The target was the acyl carrier protein of Corticibacter populi.

Target sequence: MTHEQQIRLIAAETMGVPVSEVSDDTQITDWRHMTIINDETCIALQINISASDAAQCRTVGDYIALVRGKR

Starting nanobody (VHH), numbered sequentially along the chain: QVQLQESGGGLVQAGSSLRLACAATGSDFLIRSMGWYRQAPGKQRGMVAIITSGGRTKYADSVKGRFTISRDNAKNTVYLQMNSLKPEDTATYYCHAYALPLRSDRPVDYNYWGQGTQVTVSS

The predicted pose of the binder on its target:
């Protein structure tokens, strides 16, 4: 499973939607969801992204790009 | 206003097991990741195990296969099952939690530490 696929799965789990409904344009409007998505992603991918950096993301695509830049 | 209360430490012989527990109490917070860190005299505090609210876990290499972290989200309680204990596991074990304030309109990082519980493993 690619990092992007894992991030989409984590986002879907956190937001309570089917992963098939998650695209790069999917908005993460609740900052608490973004915080949890980042917690889960950092453990799953063994990376470190601050909560403040993650909070600047508006969409799943923004977050995937942030993760890619930290690899 | 999150308080962490550890329990379950003690003195045991090598090869024994112990189970630590840490309950998080407080109002107006959602508890995020929780975990265990340990510090022996003269050493830096180090990560032992972390568990996310979704149940994902990370372990220090020195404890993999011997220690298991678990979590009861309804009770905001984290557990550390420590099997096959070695004298090198002797340390003060600290509970740690990240929390989200329920009434903040912006992201902030709150984290909390327990007072520690002593684990001593004799040969």
């Amino acid at each position: 499973m690619t990092h992007e696929q894992q991030i989409r799965l984590i986002a879907a789990e956190t937001m309570g939607v089917p992963v098939s409904e998650v695209s790069d344009d999917t908005q993460i409007t609740d900052w608490r969801h973004m915080t949890i998505i980042n917690d889960e992603t950092c453990i799953a991918l063994q990376i470190n992204i601050s909560a403040s950096d993650a909070a600047q993301c508006r969409t799943v695509g923004d977050y995937i790009a942030l993760v890619r830049g930290k690899r | 206003q999150v308080q962490l209360q550890e329990s379950g430490g003690g003195l045991v012989q090598a090869g024994s097991s112990l189970r630590l527990a840490c309950a998080a109490t407080g109002s107006d917070f959602l508890i995020r990741s929780m975990g265990w860190y340990r510090q022996a005299p003269g050493k830096q505090r180090g990560m032992v195990a972390i568990i996310t609210s979704g149940g994902r876990t990370k372990y220090a290499d020195s404890v993999k296969g011997r220690f298991t972290i678990s979590r009861d989200n309804a009770k905001n309680t984290v557990y550390l099952q420590m099997n096959s204990l070695k004298p090198e596991d002797t340390a003060t074990y600290y509970c740690h939690a990240y929390a989200l304030p329920l009434r903040s309109d912006r992201p902030v990082d709150y984290n909390y530490w327990g007072q520690g519980t002593q684990v001593t493993v004799s040969s």

All structures described here, and all gains, losses and ties in binding, were computed rather than measured.

## Design 1: P101Y

P101Y replaced a proline in the binder's CDR3 that made only marginal contact with the target's Trp31 and Arg32. The mutation was predicted to hurt binding severely, and the parent sequence was kept. The variant could not be placed reliably on the target. Proline restricts the backbone, so its likely value lay in shaping the loop, although the bulk of tyrosine may also have interfered.

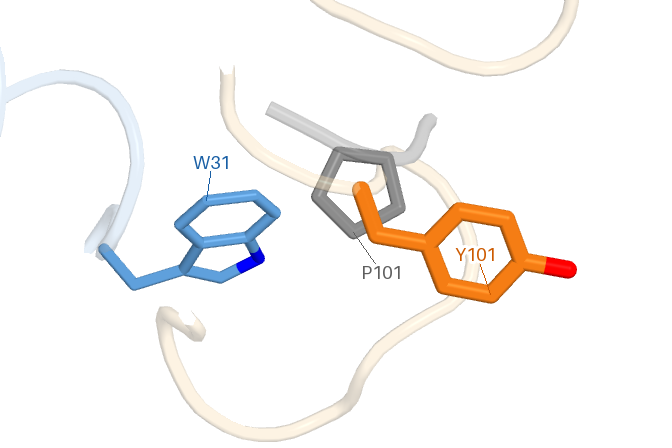
P101Y beside the target's Trp31, with the old side chain in gray, the new one in orange and target residues in blue. Throughout, dashed lines are the polar contacts of just the one model drawn; the text follows the consensus of the predictions, so the two can differ.

## Design 2: K58N

In CDR2, K58N shortened a lysine that rested against the target's Ile43. Against the parent sequence, it was predicted to leave a far poorer binder and was discarded. No dependable binding arrangement emerged. Asparagine lacks both the long hydrocarbon stem that can cover an isoleucine and the positive charge that suits an acidic surface, and either loss could have mattered.

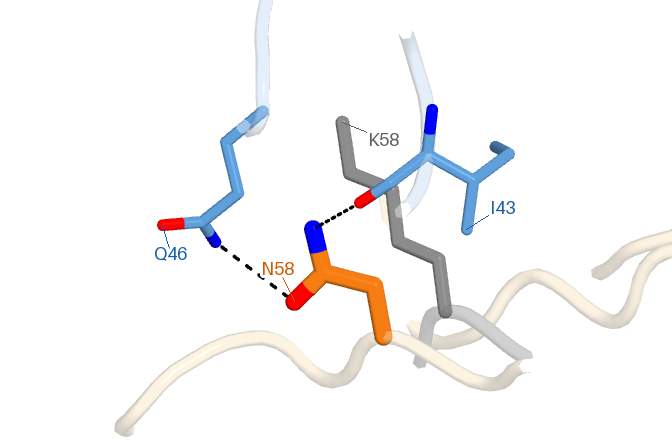
K58N with the target's Ile43 and Gln46.

## Design 3: D105P

The binder's Asp105, in CDR3, only grazed the target's Trp31. With D105P, predicted affinity was sharply lowered, and the parent sequence stood. The modelled complex was too uncertain to interpret. So faint an original contact did not explain the loss, but the aspartate may have supported a loop conformation that proline could not maintain.

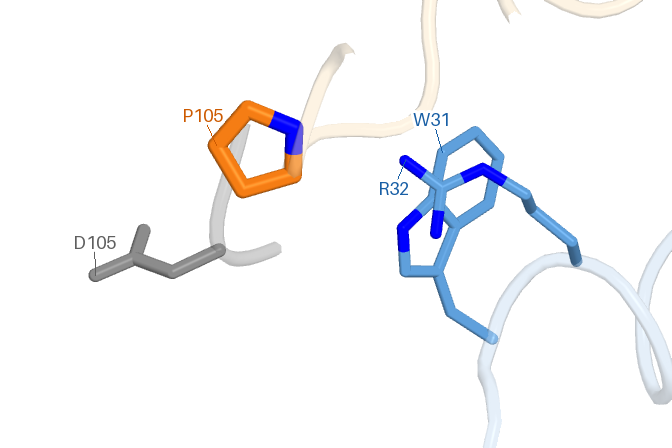
D105P with the target's Trp31 and Arg32.

## Design 4: R56Y

Arg56 in the binder's CDR2 formed salt bridges with the target's Glu13 and Glu40 and lay against Ile10, Glu40 and Ile43. Where R56Y was made, computed affinity fell steeply, and the mutation was dropped. The variant had no well-defined position on the target. Arginine suited this mixed patch, offering a stem for the isoleucines and a charged tip for the glutamates. Tyrosine cannot form those salt bridges, which probably accounted for much of the loss.

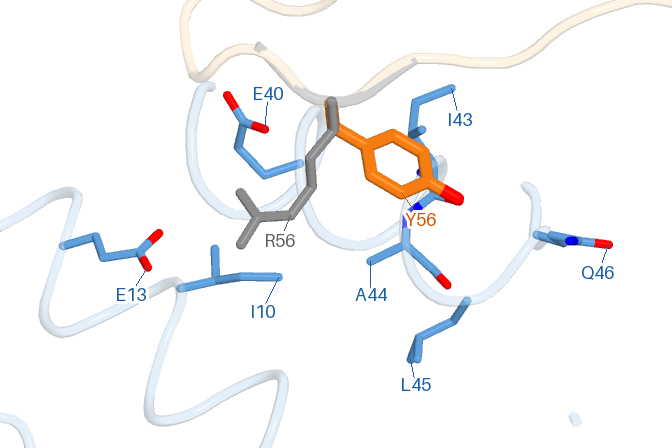
R56Y, laid onto the parent's pose, among target residues including Ile10, Glu13, Glu40 and Ile43.

## Design 5: T52S

T52S removed a methyl group from a CDR2 threonine that hydrogen-bonded to the target's Glu40 and packed against Glu40 and Ile43. The mutation was predicted to weaken binding and was not retained.

Ser52 kept the hydrogen bond but lost the packing. Elsewhere, the binder's Ser53 gained a hydrogen bond to Glu40, its Lys58 shifted from the target's Ile43 to Gln46, and its Leu100 lost contact with the target's Trp31. In this sequence, the added polar contact apparently did not make up for the reduced nonpolar packing.

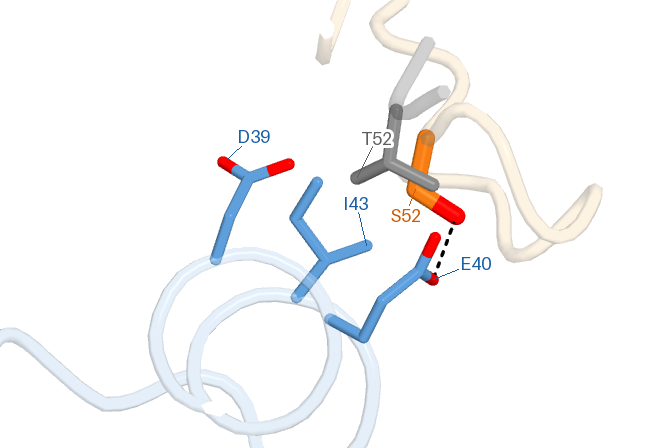
T52S with the target's Asp39, Glu40 and Ile43.

## Design 6: L102S

L102S altered a CDR3 leucine whose backbone hydrogen-bonded to the target's Arg32. The result was a poorer predicted binder than the parent sequence, which remained in place. Ser102 made the same backbone bond, so the contacts did not account for the decline. The leucine side chain may have helped to organize the loop.

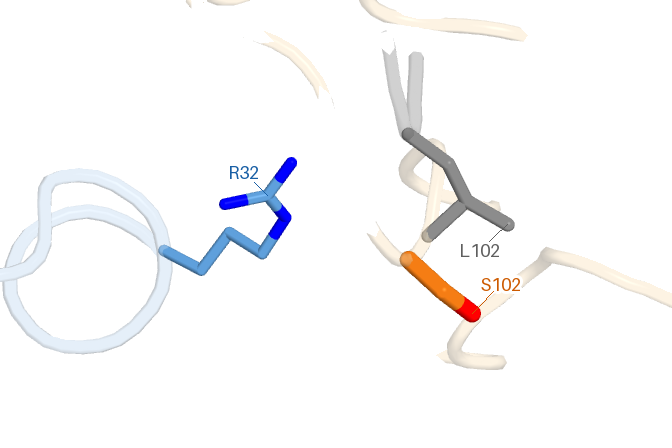
L102S beside the target's Arg32.

## Design 7: P107S

Pro107 in the binder's CDR3 packed against the target's Trp31 and Ala55. Relative to the parent sequence, P107S greatly lowered the expected affinity and was set aside. No credible complex was obtained. A proline ring both stiffens a loop and fits well against an aromatic side chain, and a small, polar serine probably served neither purpose.

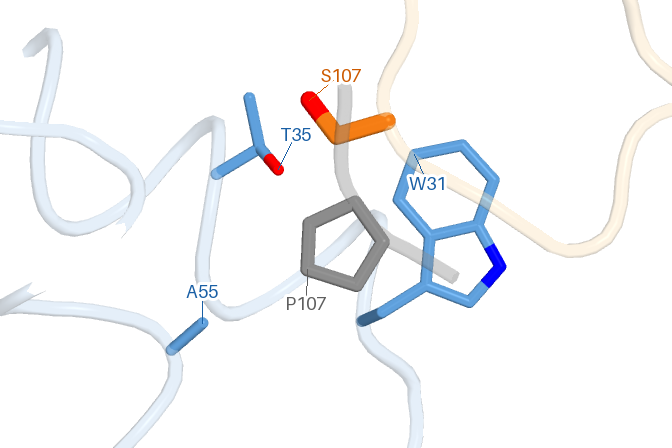
P107S with the target's Trp31, Thr35 and Ala55.

## Design 8: I50W

I50W enlarged a CDR2 isoleucine that lightly brushed the target's Ile43. With this mutation, modelled affinity dropped far below that of the parent sequence, which was retained. The variant's placement on the target was unresolved. Although tryptophan offers more nonpolar surface, its rigid rings may have crowded the neighboring binder residues that met Ile43.

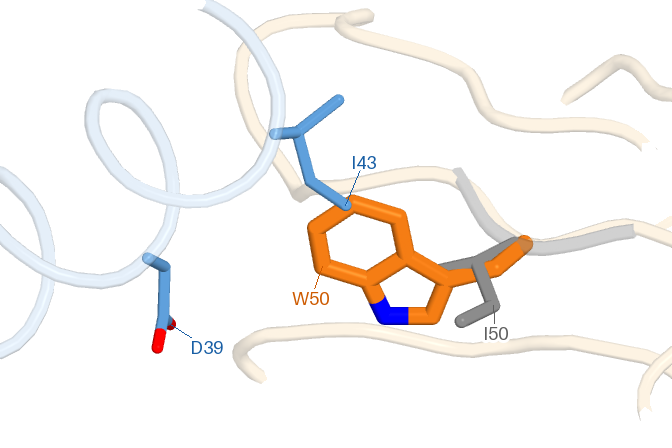
I50W, superimposed on the parent's pose, with the target's Asp39 and Ile43.

## Design 9: R106L

R106L exchanged a CDR3 arginine, in only slight contact with the target's Trp31, for leucine. It was predicted to impair binding heavily and was not carried forward. No trustworthy pose was found, and the original contact offered little explanation. Loss of positive charge near an acidic target, or of interactions within the loop, was a possible cause.

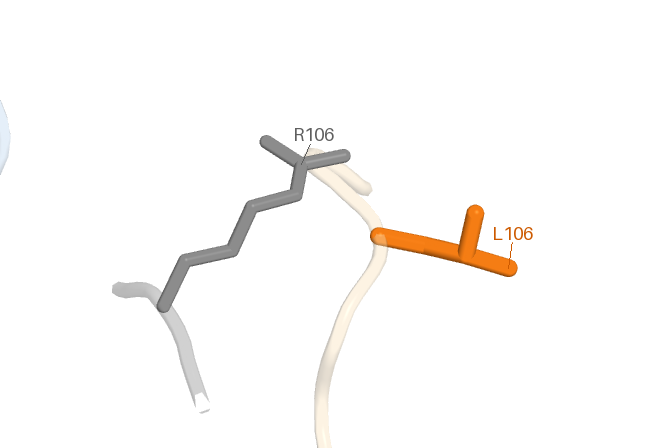
R106L laid onto the parent's pose, with no target residue close enough to be drawn.

## Design 10: P107N

P107N placed an amide side chain at the CDR3 position where proline met the target's Trp31 and Ala55. Compared with the parent sequence, it gave a much weaker predicted binder and was rejected. As with serine, the bound arrangement was uncertain. The shared result for polar residues of different sizes suggested that proline's rigidity, its nonpolar ring or both were needed.

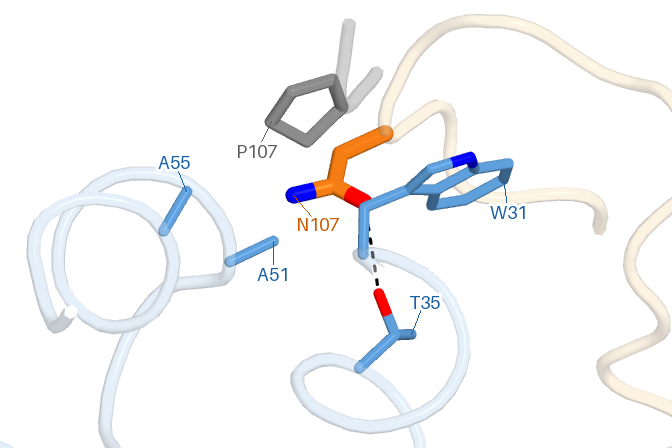
P107N with the target's Trp31, Thr35, Ala51 and Ala55.

## Design 11: D105Y

D105Y introduced an aromatic ring in place of the CDR3 aspartate that skimmed the target's Trp31. Computed affinity was markedly reduced, leaving the parent sequence unchanged. The variant did not settle into a reliable complex. Tyrosine and proline differ greatly, yet both removed the carboxylate and fared similarly, which pointed to a role for aspartate itself, perhaps in stabilizing a turn.

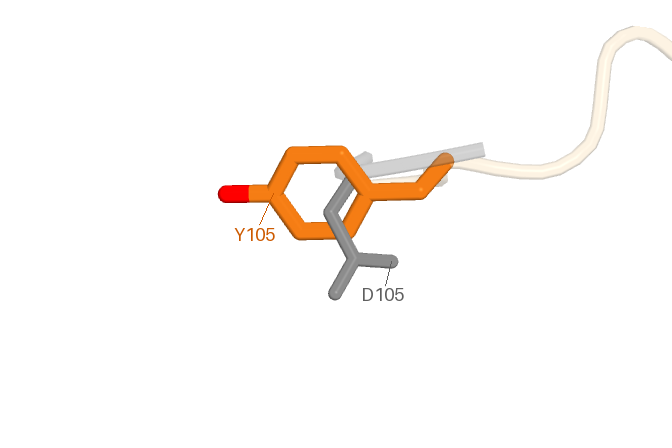
D105Y, with no target residue near enough to be shown.

## Design 12: S104G

The binder's Ser104, in CDR3, hydrogen-bonded through its backbone to the target's Arg32. When S104G removed its side chain, predicted affinity fell substantially, and the mutation was discarded. The binding geometry could not be established. Glycine can make the same backbone bond in principle, so the serine side chain probably helped to hold the loop in a suitable shape.

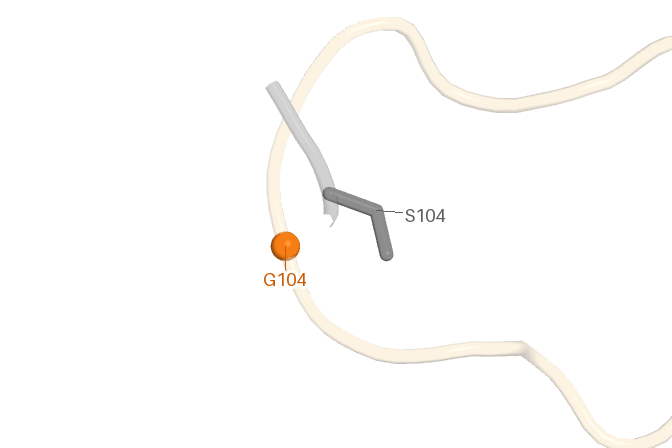
S104G overlaid on the parent's pose, with no target residue within drawing range.

## Design 13: D109F

D109F substituted phenylalanine for a CDR3 aspartate at the fringe of the interface, in marginal contact with the target's Ala51. The mutation was predicted to be very damaging to binding, and the parent sequence was kept. No convincing complex resulted. The weak contact left the loss unexplained, though a disturbance of CDR3 by the large nonpolar ring was plausible.

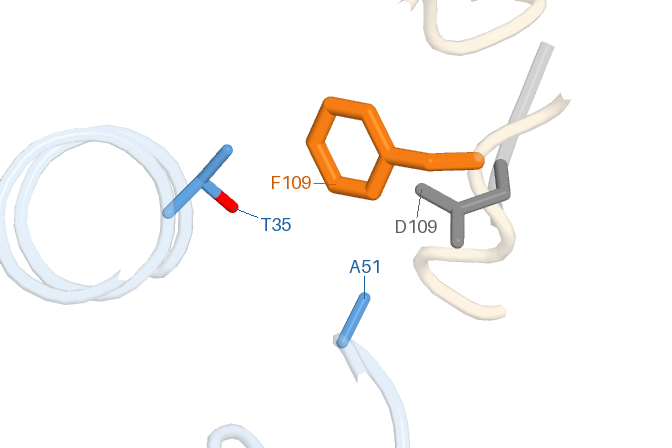
D109F with the target's Thr35 and Ala51.

## Design 14: S53R

S53R lengthened a CDR2 serine that made only glancing contact with the target's Ile36 and Glu40. Against the parent sequence, it was predicted to produce a better binder, and this design became the new parent.

Arg53 formed a backbone hydrogen bond to Glu40. The binder's Leu100 also gained packing against the target's Ile36, while its Pro107 lost contact with the target's Ala55. No salt bridge from Arg53 was seen, so the gain may have reflected a slightly different seating of the loops, or general attraction between the added positive charge and the acidic helix.

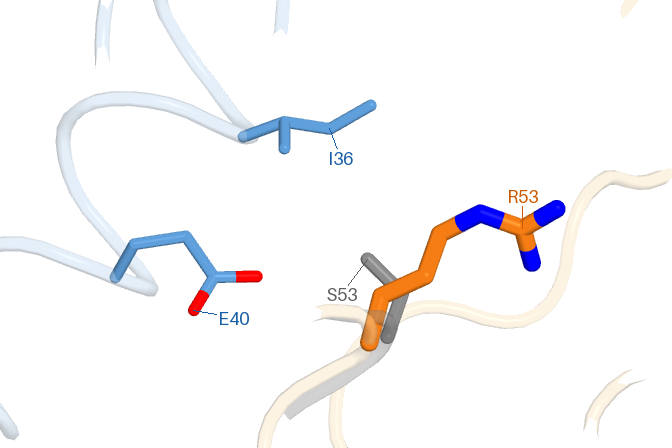
S53R with the target's Ile36 and Glu40.

## Design 15: S104W

On the parent sequence carrying S53R, S104W replaced the CDR3 serine whose backbone bonded to the target's Arg32. Expected affinity was lowered by a wide margin, and the mutation was not kept.

Trp104 made no persistent contact with the target. The binder's Arg56 lost its packing on the target's Ile43 and Ala44, and its Leu100 lost Ile36, although its Ile50 gained contact with Ile43. The effects thus reached into CDR2. Together with the glycine result, this suggested that a small polar side chain at position 104 helped to position the backbone.

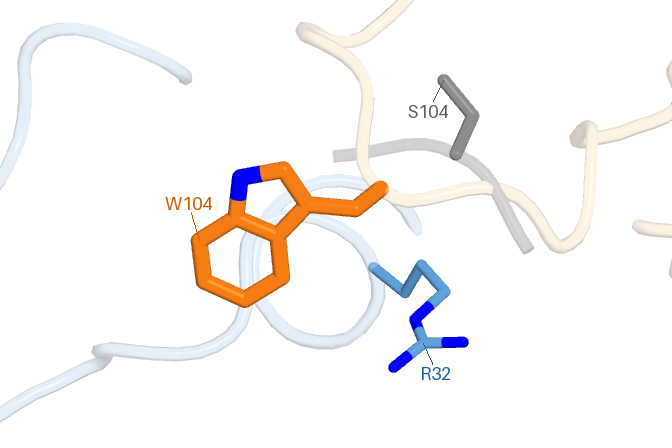
S104W beside the target's Arg32.

## Design 16: T52S

T52S was tested again, now next to the binder's Arg53. The parent threonine still hydrogen-bonded to the target's Glu40 and packed on Glu40 and Ile43. With this mutation, predicted affinity was essentially preserved, and the parent sequence kept Thr52.

Ser52 retained the hydrogen bond and, this time, the packing against Glu40, but both it and the binder's Lys58 lost contact with Ile43. The hydroxyl therefore appeared to be the main requirement, while the value of the methyl group depended on the neighboring sequence.

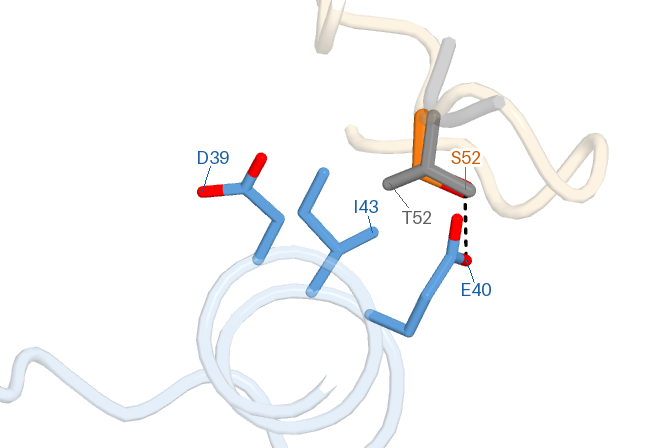
T52S in the S53R background, with the target's Asp39, Glu40 and Ile43.

## Design 17: L100Q

L100Q put a polar side chain in place of the CDR3 leucine that nestled among the target's Trp31, Arg32, Thr35 and Ile36. The mutation was predicted to hurt binding and was dropped.

Gln100 still packed on Trp31 and Thr35 and added a hydrogen bond to Thr35, but it lost Arg32 and Ile36. The binder's Leu30 picked up the target's Ile36 and its Pro107 regained Ala55, whereas its Pro101 lost contact with Trp31. The new hydrogen bond probably could not repay the cost of moving an amide from water into a largely nonpolar site.

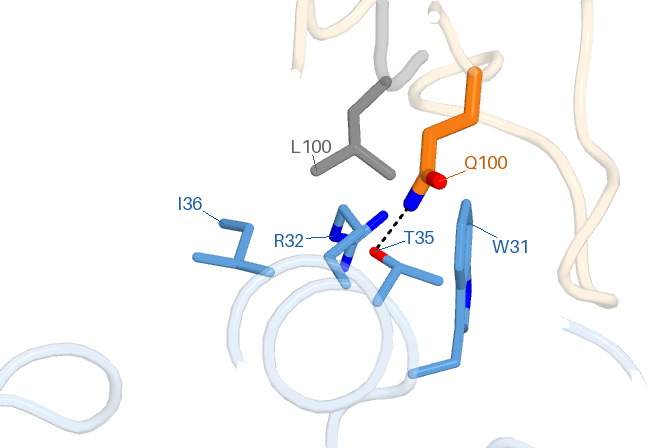
L100Q with the target's Trp31, Arg32, Thr35 and Ile36.

## Design 18: N111D

N111D added a negative charge at a CDR3 position that had no stable contact with the target. Relative to the parent sequence, it yielded a stronger predicted binder and was carried forward. Asp111 likewise made no lasting contact, so the interface did not explain the gain. An indirect effect on the conformation of CDR3 was possible.

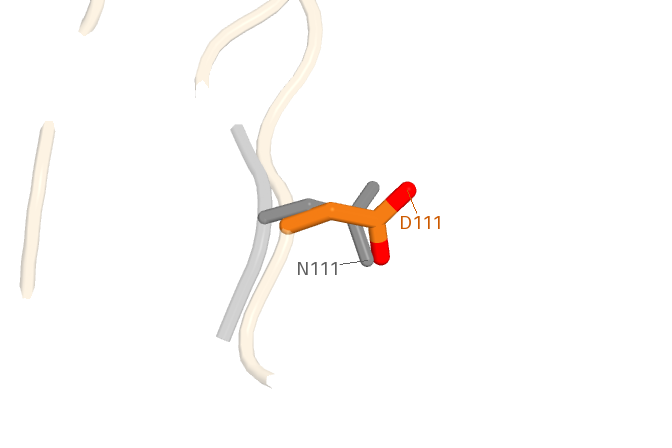
N111D, with no target residue close enough to appear.

## Final design and target preferences

The best design carried S53R+N111D. It was predicted to bind far better than the starting nanobody, and its interface was modelled with confidence.

Final sequence: QVQLQESGGGLVQAGSSLRLACAATGSDFLIRSMGWYRQAPGKQRGMVAIITRGGRTKYADSVKGRFTISRDNAKNTVYLQMNSLKPEDTATYYCHAYALPLRSDRPVDYDYWGQGTQVTVSS

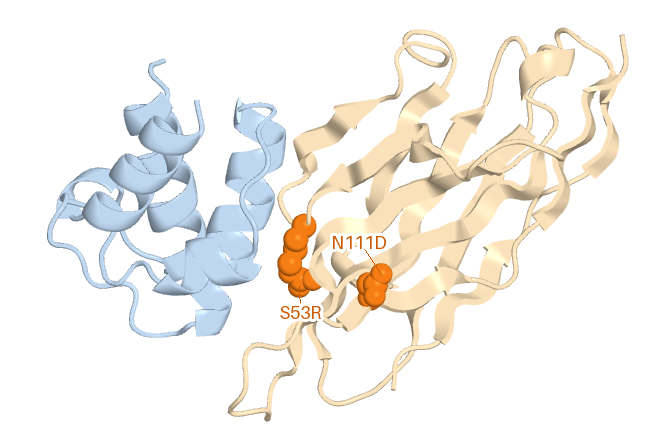
The whole final complex, with the target in pale blue, the binder in pale orange and the side chains that differ from the start as orange spheres.

The predictions favored a binder that met a mixed acidic and nonpolar patch on the target's helices with long, basic side chains and hydrogen-bond donors. The target's Glu40 was central, accepting hydrogen bonds from the binder's Thr52 and from the backbones of Arg53 and Gly54. The binder's Arg56 paired with Glu13 and Glu40 while covering Ile10, Ile43 and Ala44, and Lys58 added packing on Ile43. At position 52, threonine was the safer choice, although serine was tolerated beside Arg53. In CDR1, the binder's Arg32, which was never varied, formed a salt bridge with the target's Asp39 and rested on Thr35.

Around the target's Trp31, the predictions favored nonpolar side chains on a well-ordered CDR3. The binder's Leu100 covered the target's Trp31, Arg32, Thr35 and Ile36, with Pro101 and Pro107 also lying against Trp31. Serine was preferred at binder position 104, where the backbone bonded to the target's Arg32. Leu102, Asp105, Arg106, Asp109 and Asp111 of the binder were favored over the alternatives tested despite little side-chain contact.

The predictions argued against replacing the basic residues of CDR2, making the binder's Leu100 or Pro107 polar, and introducing large aromatic residues at positions 50, 101, 104, 105 or 109. Sparse contact with the target was a poor guide to whether a position could be changed safely.